User: The target is the Death on curing protein from Stappia, and the binder is an antibody Fv.

Target: MAEPFWLTVADIDLIVRKVGINYPGHFIEAYPQKRNDLEAAVHRPWHKCMYGGEQDLTVLAADYIYAIGKAHAFSDGNKRVAFLAAKAFLELNYLRLTEPEEGFFAQPIKDLMANEIDTARLAALLAANVAWIDDDEH

Starting design: VH: QVELVQSGAEVKKPGESLKISCKGSGYTFTDFDIGWVRQAPGKGLEWMGEINPGDGSTEYSPSFQGQVTISADKSISTAYLQWSSLKASDTAMYYCARIGPYFSLFDYWGQGTLVTVSS VL: DIALTQPASVSGSPGQSITISCTGTSSDVLKYDDLSWYQQHPGKAPKLMIYEVSERVSGVSNRFSGSKSGNTASLTISGLQAEDEADYYCSSYDFSRKIAVFGGGTKLTVL

Computed backbone of the complex, before any changes:
């Protein structure tokens, strides 16, 4: 029904800066030659929604994880940036993602990058761990 | 309900000027670029160029740079393709198409404007 | 600088499968999965069918499928029907020049 709010490449840049602040000792550099790869990745979920008819926010979030992780636009932390992007996308759309335990999504995301599971499987795991955010809190 | 409606067919002589139009409706006109595509009789599609109606910026195919002018009037949701001096080789069907915000996907097309240039 | 090459024509009988190829001039043409396919019936405007190499626009029949190998994309139409007779164009984005590129088009005849 309503169109989701979408991430921009600038939002990804902000996430990378915050990772450096919140996880000291973790060095992340953006590869300039990969900028187009990152832009392509960030826009794939929009296409899936608007041209493909996908409206499930957790499926779109899983698509963010796959696309950003595969773009390999940073020297390190690509899977973590991808996960944080999906979390930010869900929160922008009033869904709070809560891990049952720290690092719960690390192995599923590794499996997705290795194509051992698909985005539908990851979306199911995300869906089991989201809750709606009260409009007054947002 | 996105719709692009183009101006009617034109019959012209070499050397005459021409401005054809493409009016968009059913969406926020300034959120999407408008592209122009030529199709000569019996030939394929050729991208001519595009315009961002929000800021008026344009991109042209090298083959059409200096040959045509692309413009828009966002107050009436209309894009234009314009020649100062038509040639017989400009005889073609001209389409406008809405370009998705990412990677030149032509998602909605006008019905086309047939331009015939003959002595 | 990219160019897209398609065969001029292909043909098939009702019920058969056919494949239309689209080959880029360099190994980087399909790097970003930005290739799309358009169908154009005579006298009509083109219609976007496939985006991102293999993704169908909502409402497009699953008889239409897209794929790639190296710098060649393919459109496959299975269960060929008379209404599939049309011209088919591939298109890609040239990120370095920020322009769209169309293939030369392929006329599909259903015999």
């Amino acid at each position: 029904m309503a169109e989701p709010f979408w991430l921009t490449v600038a939002d990804i840049d902000l996430i990378v800066r915050k990772v450096g602040i919140n996880y000291p000792g973790h060095f992340i550099e953006a590869y300039p030659q990969k900028r187009n790869d990152l832009e392509a990745a960030v826009h794939r979920p929009w296409h899936k929604c608007m041209y493909g008819g996908e409206q499930d926010l957790t499926v779109l979030a899983a698509d963010y994880i796959y696309a950003i992780g595969k773009a390999h636009a940073f020297s390190d932390g690509n899977k973590r940036v991808a996960f944080l992007a999906a979390k930010a996308f869900l929160e922008l759309n009033y869904l709070r993602l809560t891990e049952p335990e720290e690092g719960f999504f690390a192995q599923p995301i590794k499996d997705l990058m290795a194509n051992e599971i698909d985005t539908a499987r990851l979306a199911a795991l995300l869906a089991a761990n989201v809750a709606w955010i009260d409009d007054d809190e947002h | 309900q996105v719709e692009l409606v183009q101006s009617g067919a034109e019959v012209k002589k070499p050397g005459e000027s021409l401005k054809i139009s493409c009016k968009g409706s059913g969406y926020t006109f300034t959120d999407f670029d408008i592209g122009w595509v030529r199709q000569a009789p019996g030939k394929g599609l050729e991208w001519m160029g595009e315009i961002n109606p929000g800021d008026g910026s344009t991109e042209y195919s090298p083959s059409f740079q200096g040959q045509v002018t692309i413009s828009a009037d966002k107050s009436i949701s209309t894009a234009y393709l314009q020649w100062s001096s038509l040639k017989a080789s400009d005889t073609a069907m001209y389409y406008c198409a809405r370009i998705g915000p990412y990677f030149s996907l032509f998602d909605y097309w006008g019905q086309g404007t047939l331009v015939t240039v003959s002595s | 600088d990219i160019a897209l090459t398609q065969p001029a024509s292909v043909s098939g009988s009702p019920g058969q499968s056919i494949t239309i190829s689209c080959t880029g001039t360099s190994s980087d043409v399909l790097k970003y999965d930005d290739l799309s396919w358009y169908q154009q019936h005579p006298g009509k405007a083109p219609k976007l069918m496939i985006y991102e190499v293999s993704e169908r626009v909502s409402g497009v029949s699953n008889r239409f499928s897209g794929s790639k190998s190296g710098n060649t994309a393919s459109l496959t139409i299975s269960g060929l029907q008379a209404e599939d007779e049309a011209d088919y164009y591939c298109s890609s984005y040239d990120f370095s020049r920020k322009i769209a590129v169309f293939g030369g088009g392929t006329k599909l005849t259903v015999l």

How does it sit?

Model: All structures and outcomes here are predicted, and none comes from measurement. Numbering is sequential along each chain, with binder residues marked VH or VL.

The Fv lies against a mostly helical patch. In CDR-H3, VH P101, Y102, F103, L105 and D107 cover target A40, H43, W46, H47 and Y51. VL Y32 meets target N36 and D37, while VL Y51 and E52 hydrogen-bond to target H47.

User: Taking that as the reference, what about VH P to G at position 101 with VL Y to A at position 32?

Model: Predicted affinity falls. The proline rested on target W46, and the tyrosine on target N36 and D37. Both replacements offer less packing surface, but the variant cannot be placed reliably, and neither edit can be singled out.

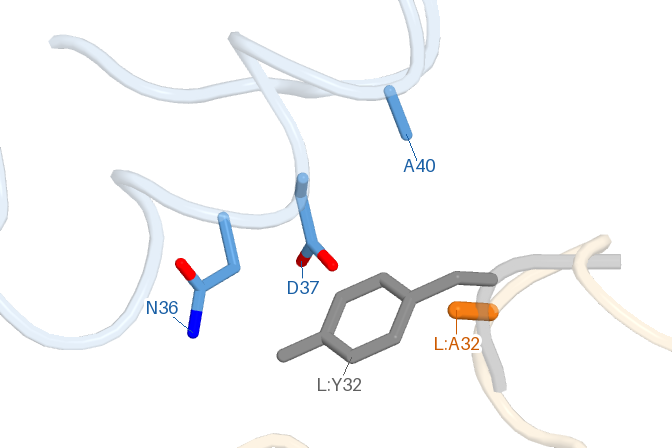
VL Y to A at position 32 near target N36, D37 and A40, with the old side chain gray, the new orange and target residues blue. Dashes in these pictures mark polar contacts in a single prediction; the text goes by what most predictions agree on, which may be fewer bonds.

User: And VH F to Y at position 103 with VL Y to R at position 51?

Model: The modelled interaction gets weaker. VH F103 touched target A40, and VL Y51 lay against target H47 and Y51. No dependable pose shows where the new side chains go.

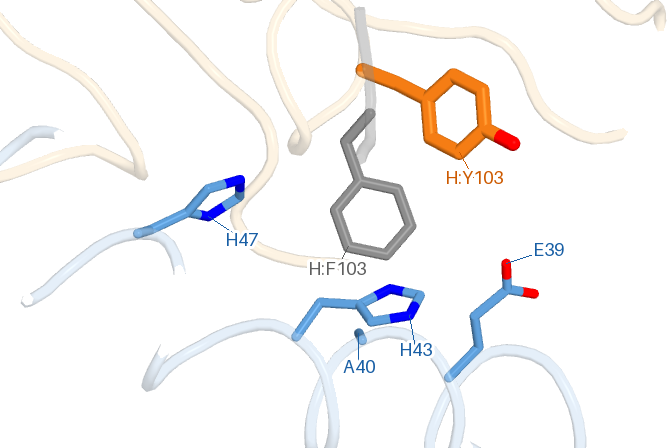
VH F to Y at position 103, overlaid on the earlier pose, near target A40, H43 and H47.

User: What does VL F to Q at position 95 do?

Model: It is predicted to be deleterious. The ring covered target N36, and flexible, polar glutamine may replace that flat surface poorly, though its contacts are uncertain.

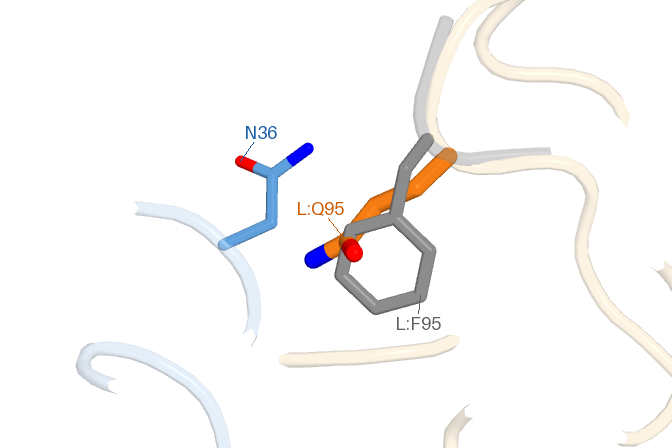
VL F to Q at position 95 beside target N36.

User: How about VL V to Y at position 57?

Model: This variant is less likely to bind, by the model. The valine only grazed target Y51 and the new pose is unclear, so contacts do not explain the loss.

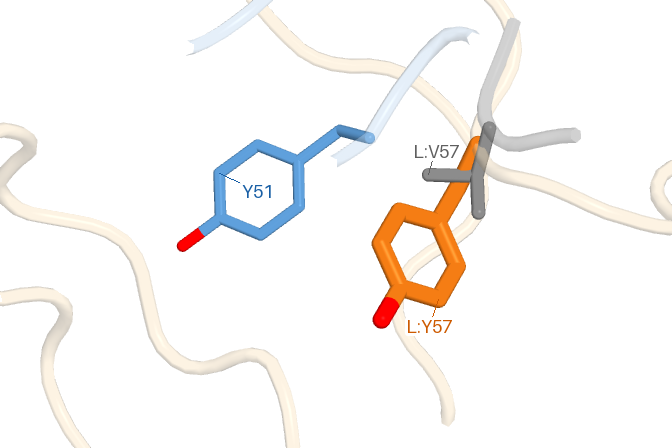
VL V to Y at position 57, overlaid on the earlier pose, beside target Y51.

User: What of VH L to I at position 105 with VL K to R at position 31?

Model: Predicted affinity rises, and both edits enter the reference. VH I105 keeps the leucine's contacts with target H47 and Y51. Where lysine hardly reached target D37, VL R31 forms a salt bridge with it and hydrogen-bonds to the backbone of target Q33. Arginine's broad guanidinium group suits such double duty, although this trial cannot divide the credit.

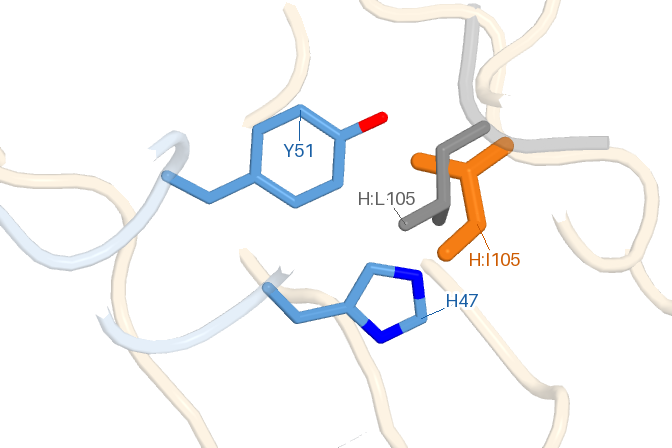
VH L to I at position 105 beside target H47 and Y51.

User: And VH P to L at position 101 with VH Y to L at position 102?

Model: The predicted effect is strongly negative. The proline met target W46, while the tyrosine packed around target E39, A40 and H43 and hydrogen-bonded to the target backbone. Leucine's side chain cannot make such bonds, and no convincing pose emerges.

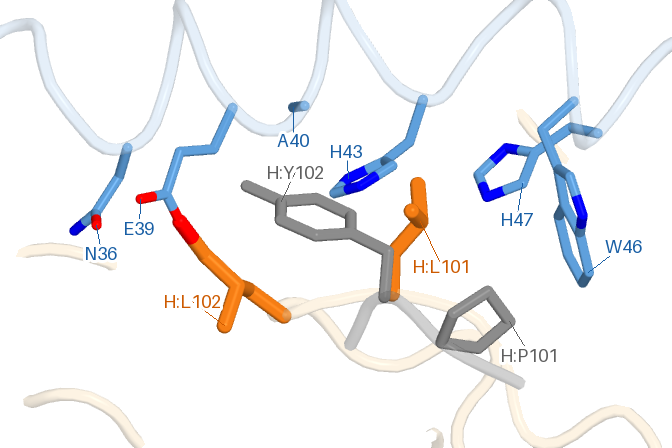
VH P to L at position 101 and Y to L at position 102 near target A40, H43 and W46.

User: What happens with VL Y to F at position 51?

Model: The modelled interaction gets much stronger, making this the reference. This framework residue loses its hydrogen bond to the backbone of target H47, but now packs against target K48 and G52 as well as H47 and Y51. Without the hydroxyl, the ring may settle more closely. VH Y102 also shifts toward target W46 and H47.

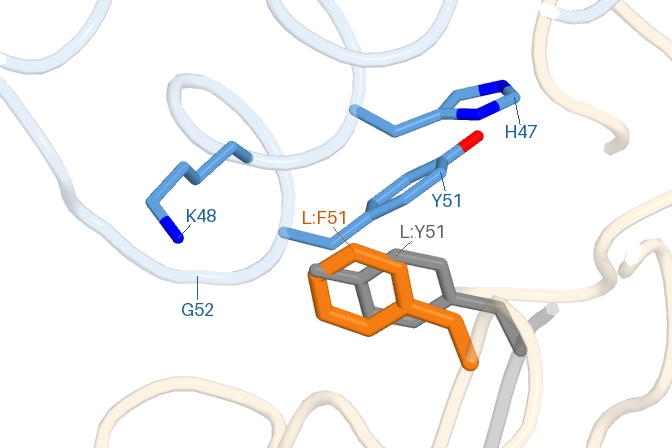
VL Y to F at position 51 among target H47, K48, Y51 and G52.

User: How about VL R to N at position 31 with VL Y to S at position 32?

Model: Predicted affinity falls sharply. The arginine's bonds to target Q33 and D37 disappear, as does the tyrosine's packing against target N36 and D37. Neither shorter replacement keeps a steady hold on the target.

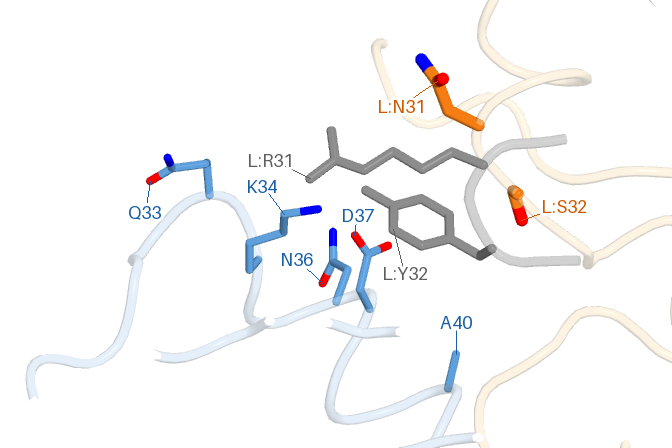
VL R to N at position 31 and Y to S at position 32 near target Q33, N36 and D37.

User: And VL R to N at position 31 alone?

Model: It too is predicted to be strongly deleterious. The pose is uncertain, but short, neutral asparagine cannot keep the salt bridge to target D37, suggesting that arginine's reach and charge matter.

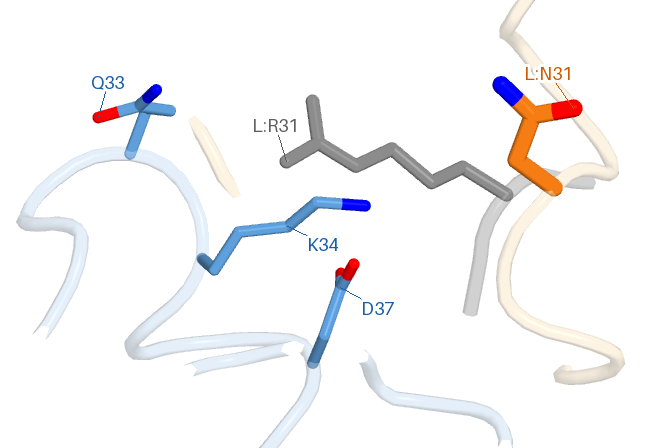
VL R to N at position 31 near target Q33, K34 and D37.

User: What about VH F to I at position 32 with VH Y to R at position 102?

Model: The design is far less likely to bind, by the model. VH F32 only brushed target W46, whereas VH Y102 packed against target H43 and W46. A charge may suit those rings poorly, but the edits are not separated and the new contacts are unresolved.

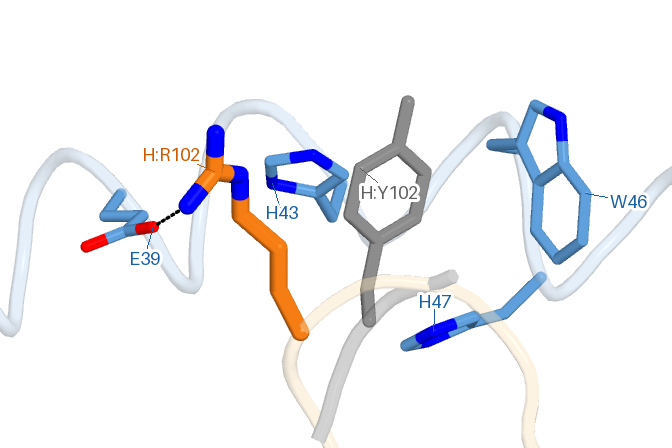
VH Y to R at position 102 near target H43, W46 and H47.

User: And VH F to W at position 32 with VH P to Y at position 101?

Model: The predicted effect is negative. VH W32 turns a glancing contact into packing against target W46, M50 and Y51. VH Y101 retains target W46 and adds a backbone hydrogen bond to target H47. However, VH Y102 and F103 lose some contacts, which may outweigh those gains.

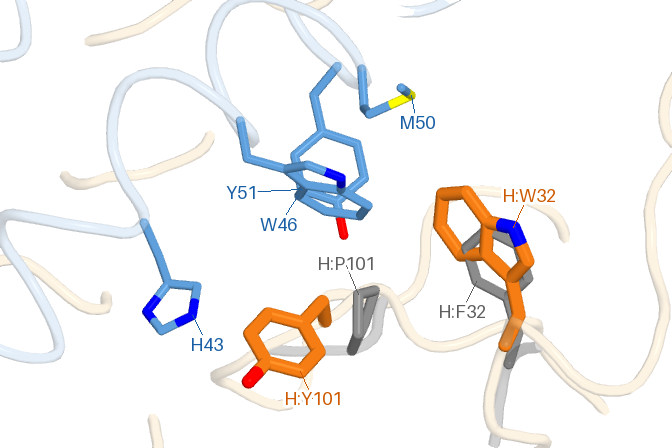
VH F to W at position 32 and P to Y at position 101 near target W46, M50 and Y51.

User: What of VH Y to H at position 102 with VL R to V at position 31?

Model: The modelled interaction gets much weaker. Histidine offers target H43 and W46 a smaller ring, and valine cannot form a salt bridge with target D37. Either could matter, and the variant has no trustworthy placement.

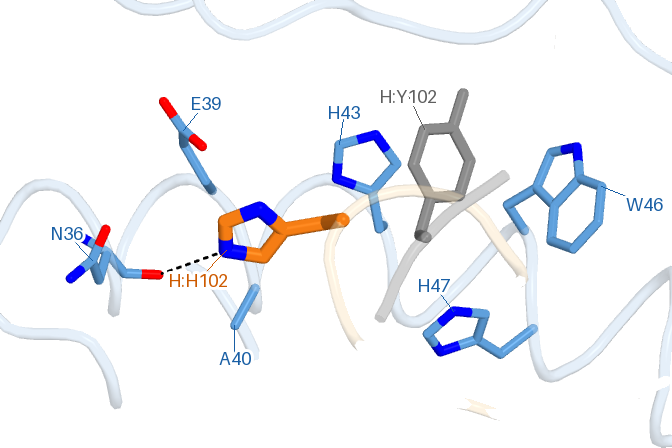
VH Y to H at position 102 near target H43, W46 and H47.

User: How does VH F to T at position 103 fare?

Model: Predicted affinity falls steeply. Phenylalanine spanned target E39, A40, H43 and H47, while threonine reaches only H47, probably being too small to fill the space. Neighbouring contacts also rearrange.

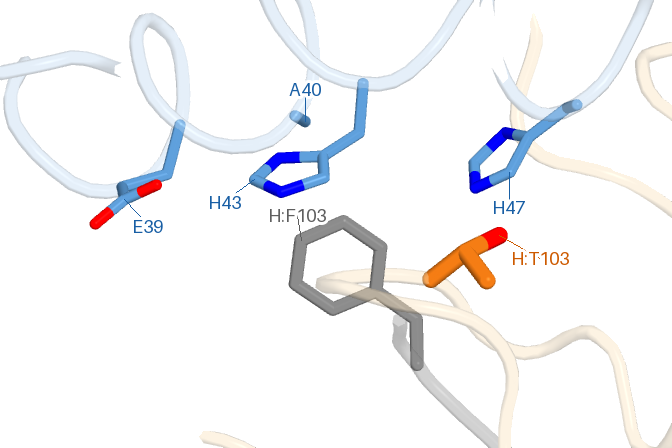
VH F to T at position 103 near target E39, A40, H43 and H47.

User: And VH P to M at position 101 with VL Y to S at position 32?

Model: The pair is predicted to be highly deleterious. It removes a rigid ring from target W46 and an aromatic one from target N36 and D37. A looser loop and lost packing are plausible causes, with no reliable pose to confirm them.

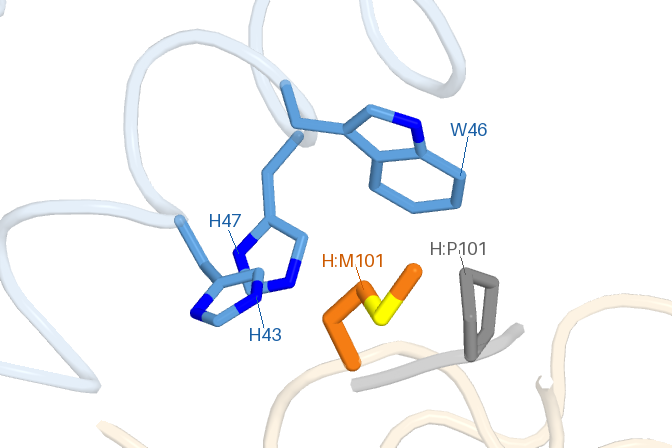
VH P to M at position 101 near target H43, W46 and H47.

User: What about VL D to F at position 34 with VL E to S at position 52?

Model: The predicted effect is positive, and the reference takes both edits. The aspartate had no stable contact, whereas VL F34 lies against target A40 and H47. VL S52 gives up glutamate's hydrogen bond to target H47 and only skims it and R44. The new packing, including VL L48 on target Y51, may more than compensate.

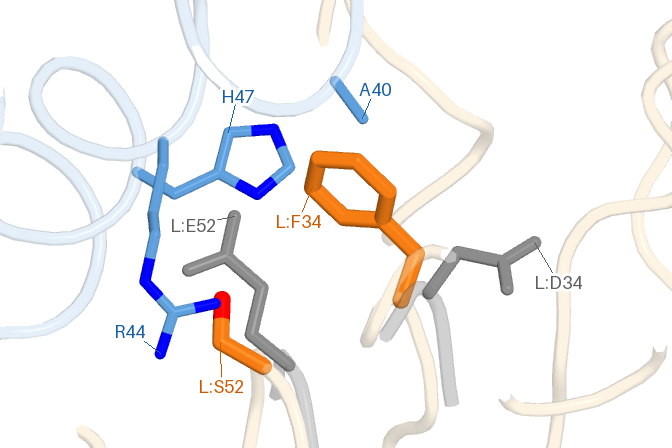
VL D to F at position 34 and E to S at position 52 near target A40, R44 and H47.

User: And VL S to W at position 52 with VL S to Y at position 58?

Model: This is predicted to be about neutral, so the reference stays. VL W52 covers target A40, R44 and H47, hydrogen-bonding to the last. VL Y58 keeps serine's backbone bond to target Y51 and adds target G53. Contacts lost by VH Y102 and VL F34 may cancel the gains.

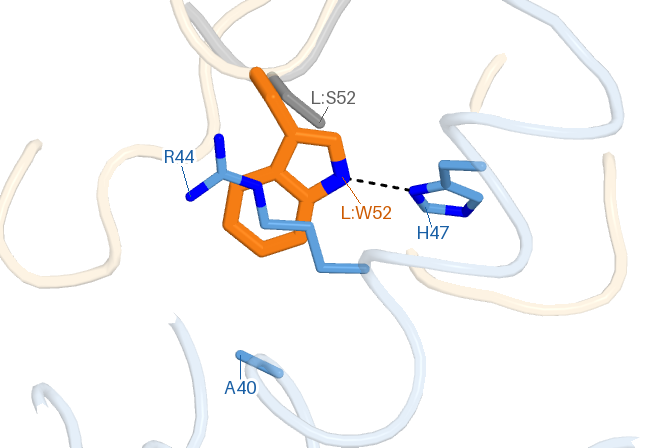
VL S to W at position 52 near target A40, R44 and H47.

User: How about VH F to I at position 32 with VL R to N at position 31?

Model: The modelled interaction gets weaker. VH I32 loses the faint contact with target W46, and VL N31 scarcely reaches target D37, forfeiting arginine's bonds. That agrees with the trial of asparagine alone.

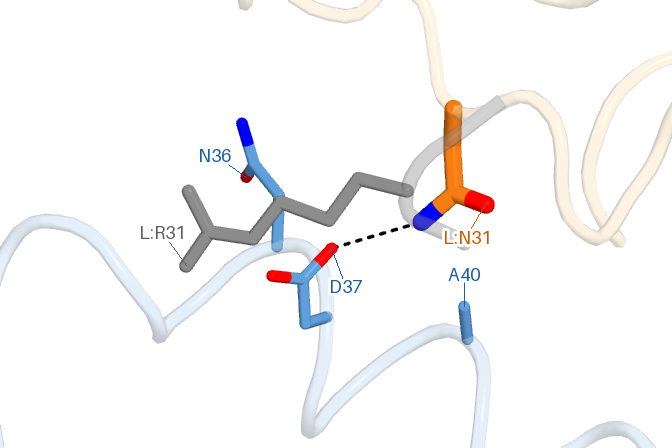
VL R to N at position 31 near target N36, D37 and A40, with the old binder overlaid on the new pose.

User: Which design is best overall?

Model: It carries VH I105 with VL R31, F34, F51 and S52. Its predicted affinity is far above the start's, and its interface is confidently modelled.

Final design: VH: QVELVQSGAEVKKPGESLKISCKGSGYTFTDFDIGWVRQAPGKGLEWMGEINPGDGSTEYSPSFQGQVTISADKSISTAYLQWSSLKASDTAMYYCARIGPYFSIFDYWGQGTLVTVSS VL: DIALTQPASVSGSPGQSITISCTGTSSDVLRYDFLSWYQQHPGKAPKLMIFSVSERVSGVSNRFSGSKSGNTASLTISGLQAEDEADYYCSSYDFSRKIAVFGGGTKLTVL

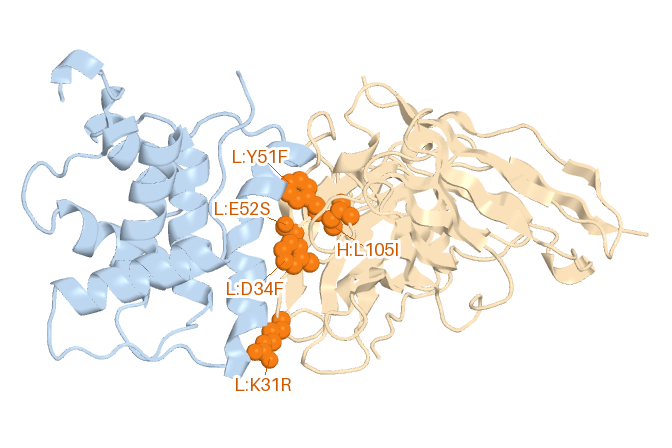
The whole final complex, with the target pale blue, the binder pale orange and side chains that differ from the start as orange spheres.

User: What does this target want from a binder?

Model: The predictions favor ring-rich packing along its helical face: VH P101 on target W46, VH Y102 across target H43, W46 and H47, and bulky VH F103 over target E39, A40 and H43. They favor a ring without a hydroxyl at VL position 51, against target H47, K48, Y51 and G52, and arginine at VL position 31 to reach target D37. VL Y32, F34 and F95 extend the aromatic cover over target N36 and A40.

Single edits support VH F103 and VL R31, F51 and F95, while the others rest on paired edits. The predictions discourage shrinking these side chains, replacing VH P101 or putting tyrosine at VL position 57. Extra bulk brings no predicted gain where neighbours lose contacts in exchange.